Interviewer: A phenylalanine sits on a loop among the acidic residues of our target, an LSM domain-containing protein. The binder is a nanobody, numbered sequentially rather than by an antibody scheme.

The target is: MQLKEYWGKKVFLESKNGKIFRGKVSDYVYPEDNENGKESIIIDAVGYEFPYEFYENDIKKIEIIN

The starting nanobody is: QLQLVESGGGLVQAGGSMRLSCAASGSITGLVMGWHRQAPGKQRELVAAISDRGTEYDDSVKGRFTISRDNTKNTVYLQMNSLKVEDTAVYYCARISLGGGGASYYWGQGTQVTVSS

Designer: Every structure here is computed, and so is every verdict on binding; nothing is measured.

Interviewer: The first mutant has S97->R and G99->R in the binder's CDR3. S97 hydrogen-bonds to target E53, while G99 grazes target Y52 and E53. Is binding lower or higher afterward?

Designer: Higher, by prediction, so this becomes the baseline. R97 forms salt bridges with target E35 and E53 and hydrogen bonds with N34 and Y55. R99 lies against target Y55 and pairs with D58. Positive charge probably suits this acidic patch, though the edits can't be credited separately.

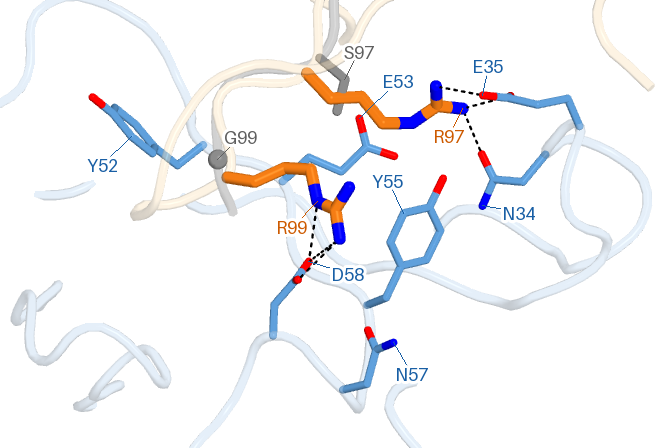
S97->R and G99->R near target E35, E53, Y55 and D58, with old side chains gray, new ones orange and target residues blue. Here and below, any dashes link polar atoms that lie close in one sampled model; the text goes by what most predictions agree on, which may be fewer bonds.

Interviewer: Binder A49 and L98 both rest on target F50, the loop phenylalanine. L98 also touches target Y52 and shares a backbone hydrogen bond with E53. Does A49->I with L98->K improve binding, or is it a liability?

Designer: It's a severe predicted liability, leaving no reliable placement for the nanobody. Lysine may sit poorly between aromatic rings, or isoleucine may crowd them.

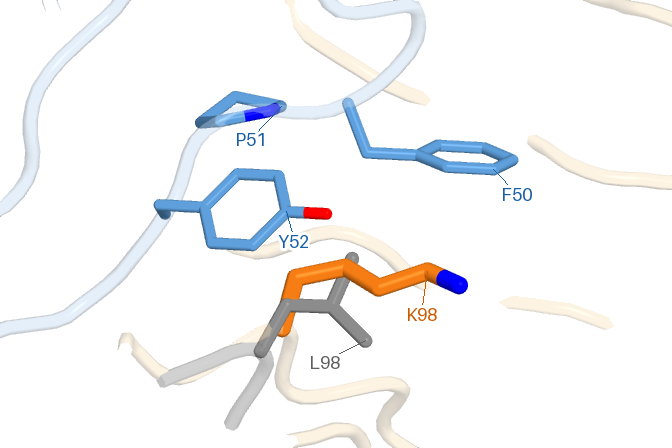
L98->K beside target F50, P51 and Y52.

Interviewer: In CDR2, S51 nestles against target F50 and P51. Judge the S51->F mutant: does binding drop?

Designer: Yes, predicted binding drops steeply, and no convincing complex emerges. I infer that a bulky ring doesn't fit against this loop.

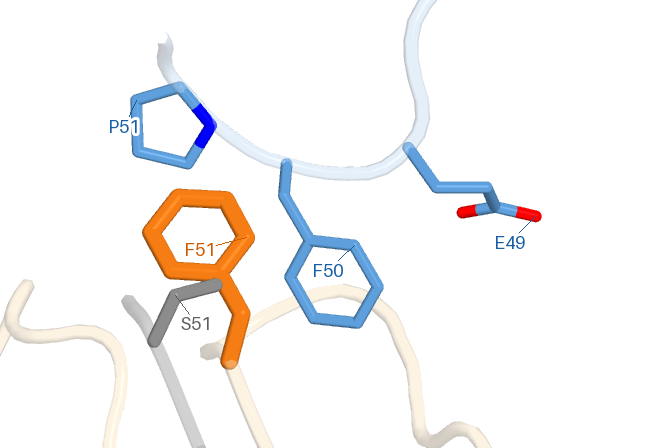
S51->F with target E49, F50 and P51.

Interviewer: Binder R95 hydrogen-bonds to target N34 and pairs with E53, while binder G101 skims target N17. Predict the consequence of R95->N plus G101->L for engagement.

Designer: Probably much weaker engagement. L101 leans on target N17, but N95 has no stable partner. Other contacts go too, including binder Q1's backbone bond to target E32 and R97's bridge to target E35. Losing the long, charged arginine is the likelier cause.

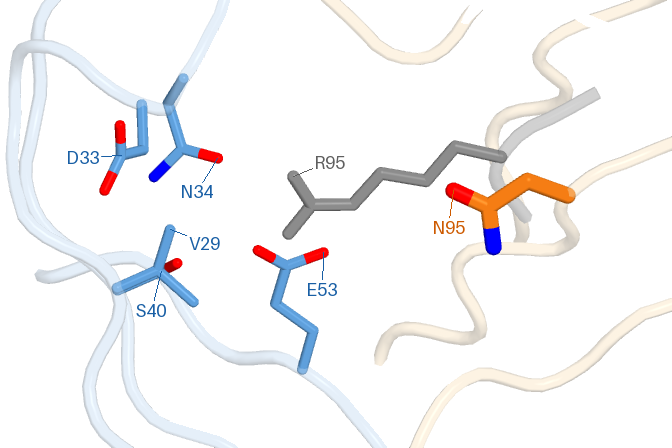
R95->N near target D33, N34 and E53.

Interviewer: In CDR2, G54 brushes target F50, and E56 rests on it. Is binding lower or higher after G54->A and E56->R?

Designer: Higher in the prediction, and both edits join the baseline. A54 and R56 each press against target F50. Alanine adds a little nonpolar surface, and arginine replaces a negative charge that starts out near target E49. Either could help.

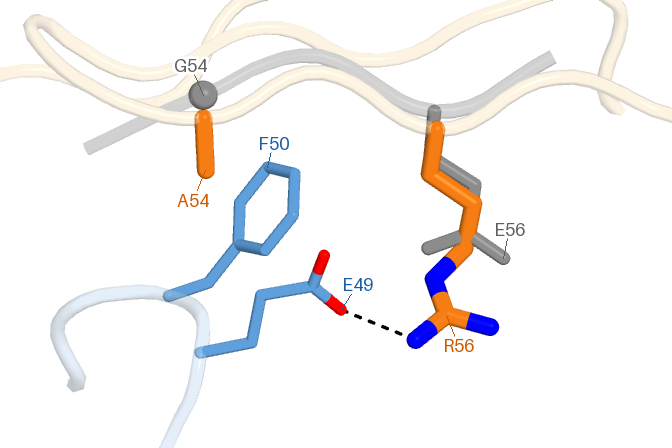
G54->A and E56->R beside target E49 and F50.

Interviewer: V32 in CDR1 contacts target F50 and P51, and binder L98 lies against target F50 and Y52. Is V32->Y with L98->P an improvement or a liability?

Designer: A major predicted liability, with no dependable binding arrangement. Proline lacks a backbone NH and could disrupt the pairing with target E53, while tyrosine may be too large.

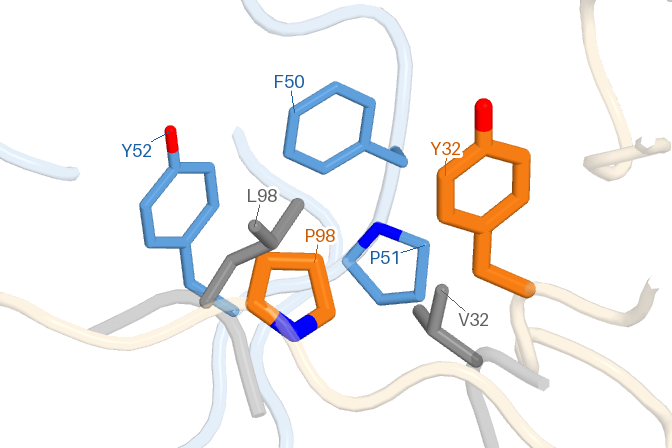
V32->Y and L98->P with target F50, P51 and Y52.

Interviewer: Binder A49 touches target F50, and binder R99 engages target Y55 and D58. Judge A49->S with R99->K: does binding drop?

Designer: Yes, modelled binding falls sharply. S49 hardly reaches target F50, and K99 only grazes target Y52, E53 and Y55, with no bridge to D58. Arginine's reach and flat end may matter, but so may alanine's nonpolar contact.

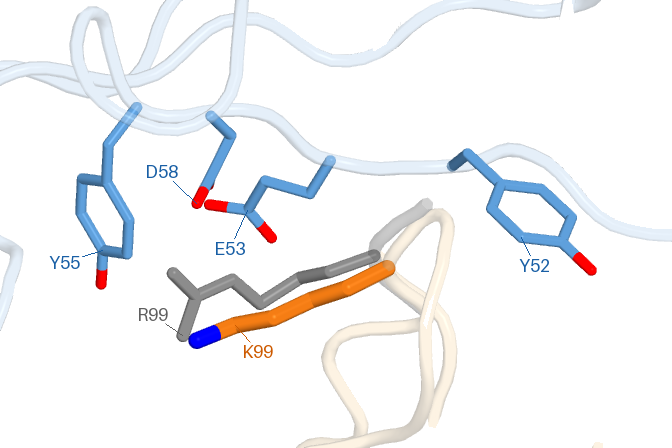
R99->K near target Y52, E53, Y55 and D58.

Interviewer: Binder R53 pairs with target D44. Binder R95 pairs with target E53 and hydrogen-bonds to N34 and the D33 backbone. What do you predict for R53->I with R95->K?

Designer: Probably far weaker engagement. Both salt bridges vanish: I53 merely brushes target E49, and K95 skims target N34, E35 and E53. Charge alone seems insufficient to hold position 95's contacts, though either edit could drive the decline.

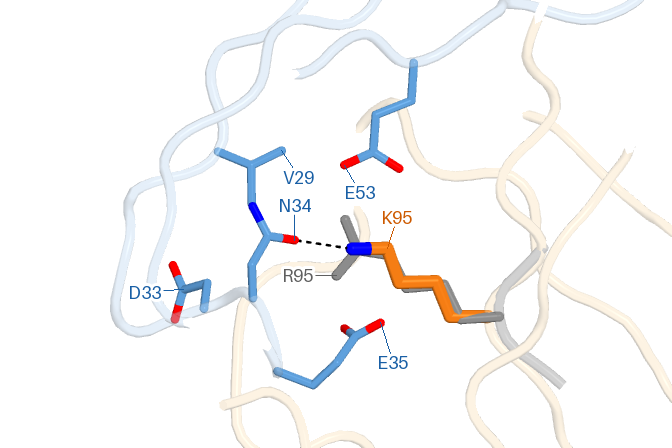
R95->K near target D33, N34, E35 and E53.

Interviewer: Binder I50 scarcely meets target F50. Is binding lower or higher after I50->V?

Designer: Neither; it's predicted to be essentially the same, so the baseline stays. Valine's contact is just as faint, suggesting this side chain contributes little.

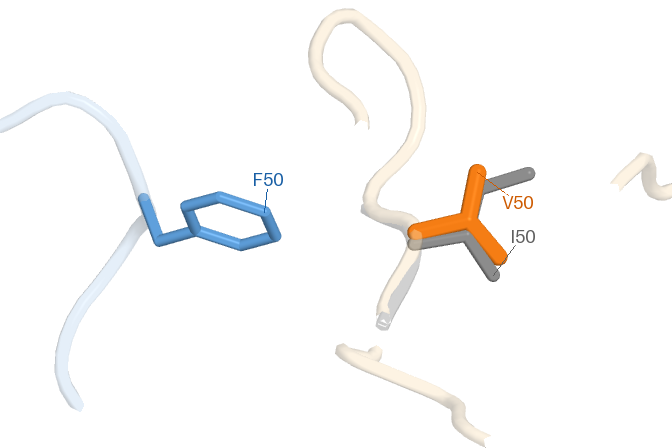
Binder I50->V beside target F50.

Interviewer: Back to binder S51, against target F50 and P51. Does S51->R improve binding, or is it a liability?

Designer: It's a large predicted liability. R51 keeps those contacts and pairs with target D44, but binder R53 loses its own bridge there. Binder Q1's bond to target E32 and R97's packing on target Y55 also go. As with phenylalanine, bulk probably disturbs the fit.

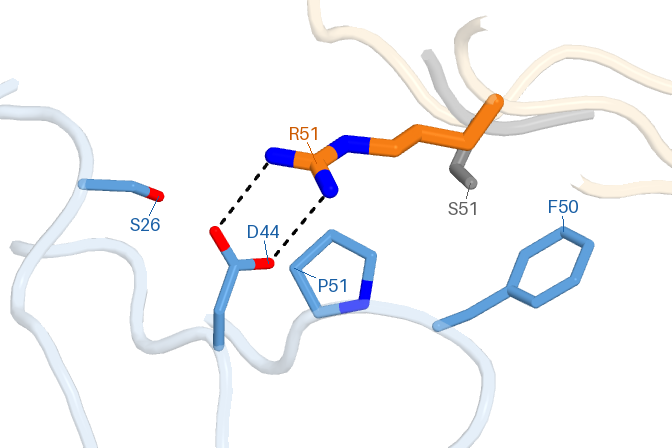
S51->R with target D44, F50 and P51.

Interviewer: Binder R56 lies along target F50. Judge R56->K: does binding drop?

Designer: No, predicted binding holds steady, and the baseline keeps arginine. Lysine covers the same ring, so either long, positive side chain seems to serve.

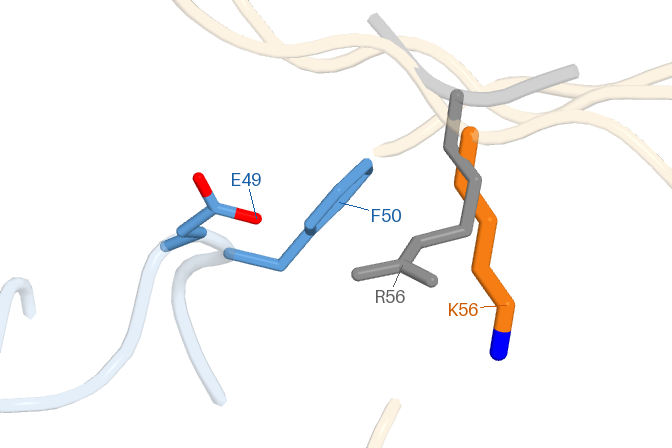
R56->K beside target E49 and F50.

Interviewer: Binder G101 just grazes target N17. Predict the consequence of G101->A.

Designer: Probably no change in engagement. Alanine rests against target N17, apparently to little benefit, so glycine stays.

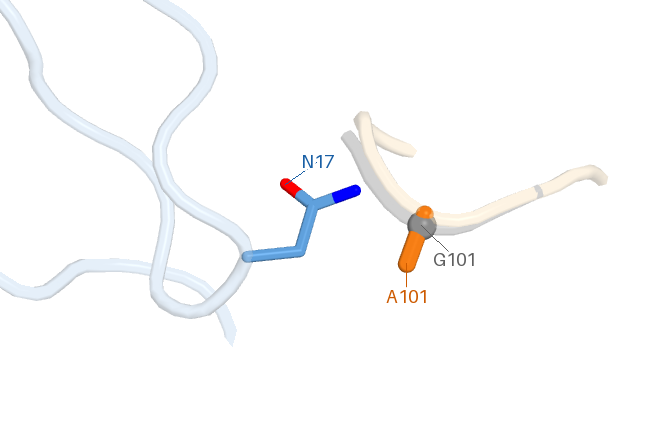
G101->A next to target N17.

Interviewer: Binder R97 bridges to target E35 and E53 and hydrogen-bonds to N34 and Y55. Is binding lower or higher after R97->K?

Designer: Higher, as computed, and K97 enters the baseline. It keeps both hydrogen bonds and the bridge to target E35, and touches E53 without bridging. These contacts don't explain the gain.

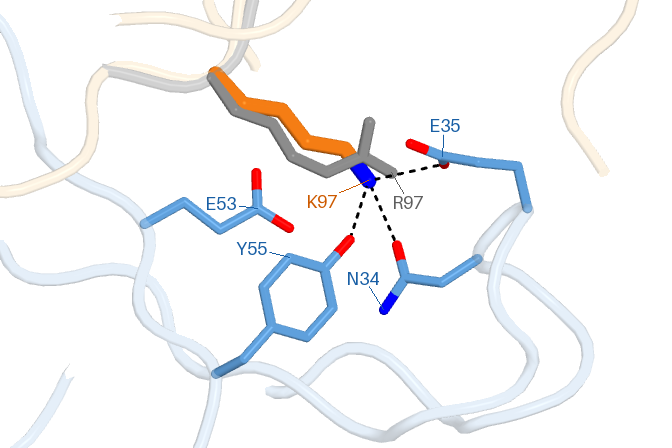
R97->K among target N34, E35, E53 and Y55.

Interviewer: Binder V32 sits on target F50 and P51, and binder R95 holds target N34 and E53. Does V32->I with R95->S help or hurt?

Designer: It hurts predicted binding badly. I32 keeps its contacts, but S95 finds no lasting partner. Although binder K97 picks up a bridge to target E53, the bonds to target E32 and D44 disappear. Suspicion again falls on losing R95, though it isn't changed alone.

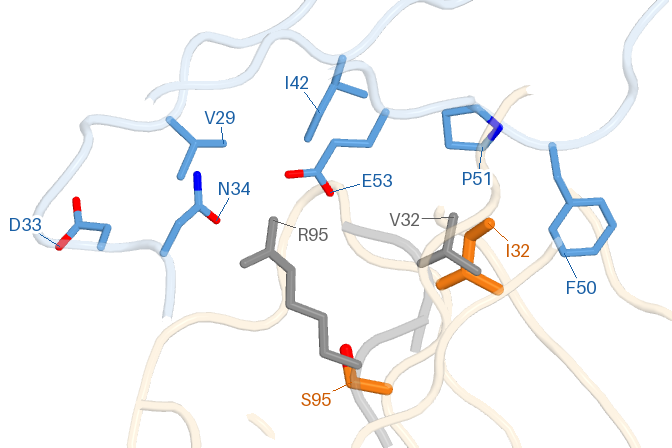
V32->I and R95->S with target N34, F50, P51 and E53.

Interviewer: Binder G100 hydrogen-bonds through its backbone to target N17. What do you predict for G100->P?

Designer: Probably stronger engagement, making this the baseline. P100 settles against target S15, F21, F54 and D58, with backbone bonds to N17 and K19. Its ring likely fills a partly aromatic hollow and may stiffen CDR3.

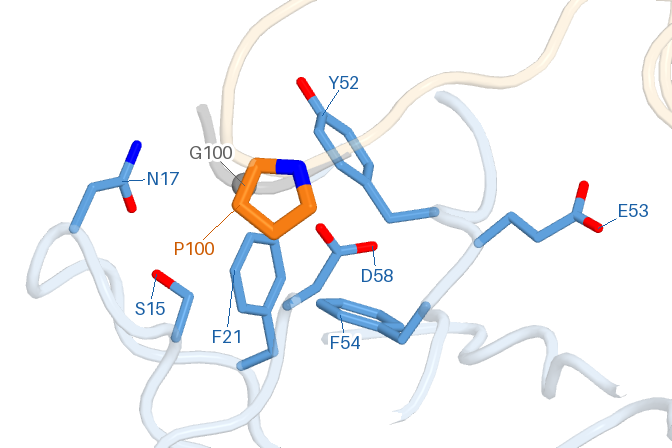
G100->P near target S15, N17, F21, F54 and D58.

Interviewer: With that proline against target F21 and F54, and binder V32 on target F50 and P51, judge V32->N with P100->G. Does binding drop?

Designer: Yes, it drops in the prediction. N32 keeps its contacts and adds a hydrogen bond to target P51's backbone. G100 retains the backbone bonds but loses the ring's packing, the likelier cause.

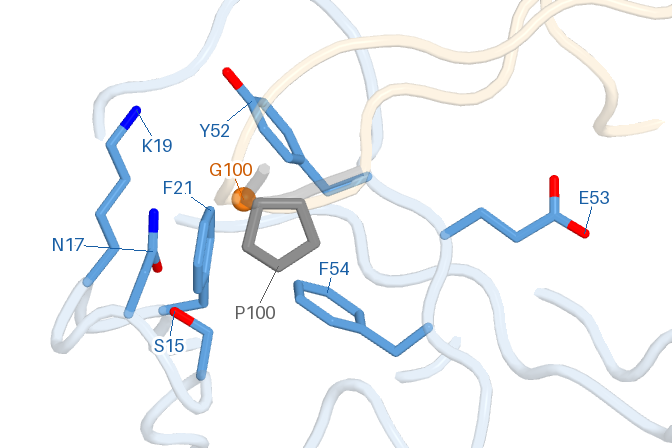
P100->G near target S15, N17, K19, F21 and F54.

Interviewer: Binder I50 and Y106 make glancing contact with target F50 and E35, respectively. Is I50->Y with Y106->W an improvement or a liability?

Designer: Neither; it's predicted to be neutral, and the baseline stands. W106 leans on target E35, while Y50 stays marginal. Binder R53 trades its bridge to target D44 for contacts with A45 and P51, so gains and losses may cancel.

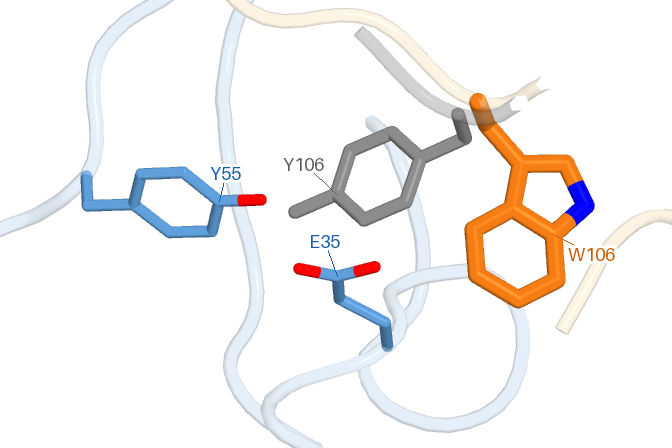
Y106->W beside target E35 and Y55.

Interviewer: Binder I50 skims target F50, while binder S51 fits against target F50 and P51. Judge I50->F with S51->G: does binding drop?

Designer: Yes, computed binding drops. Both new residues only brush target F50, and binder D52 comes near the like-charged target D44. Since position 50 tolerates other edits, losing serine's packing is the probable cause.

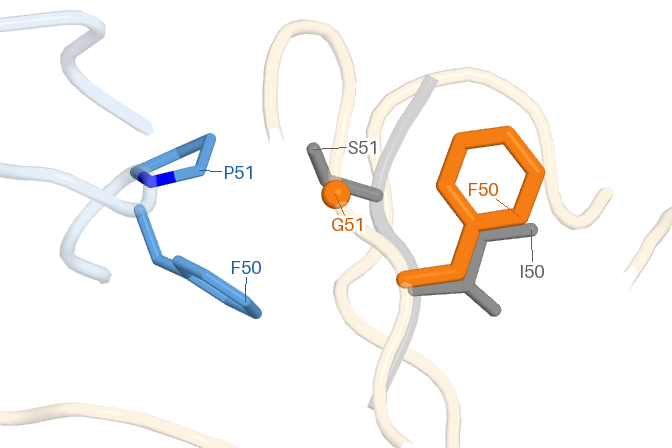
Binder I50->F and S51->G with target F50 and P51.

Interviewer: Which design ranks highest overall?

Designer: The one carrying G54->A, E56->R, S97->K, G99->R and G100->P. Its interface is confidently modelled, and its predicted binding is far better than the start's.

Its sequence is: QLQLVESGGGLVQAGGSMRLSCAASGSITGLVMGWHRQAPGKQRELVAAISDRATRYDDSVKGRFTISRDNTKNTVYLQMNSLKVEDTAVYYCARIKLRPGGASYYWGQGTQVTVSS

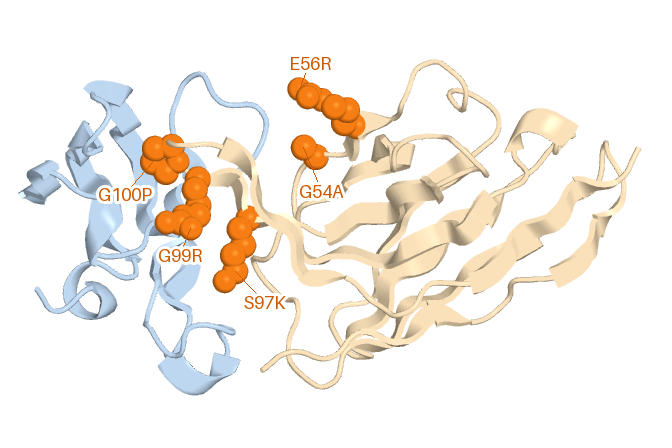
The whole final complex, target pale blue and binder pale orange, with side chains that differ from the start as orange spheres.

Interviewer: What does this target want from a binder?

Designer: Around target F50 and P51, the predictions favor close packing: compact binder V32, A49, S51 and A54, arginine or lysine at 56, and nonpolar L98, whose backbone pairs with target E53.

They also favor positive charges facing the acids: binder R53 at target D44, R56 at E49, R95 at E53 and R99 at D58, with K97 hydrogen-bonding to target N34 and Y55. Binder P100 supplies a ring against target F21 and F54.

Binder positions 50, 101 and 106 look forgiving. The predictions argue against bulk at 51 and, less certainly because those edits come paired, against glycine there, lysine or proline at 98, and replacing R95 or R99, even with lysine.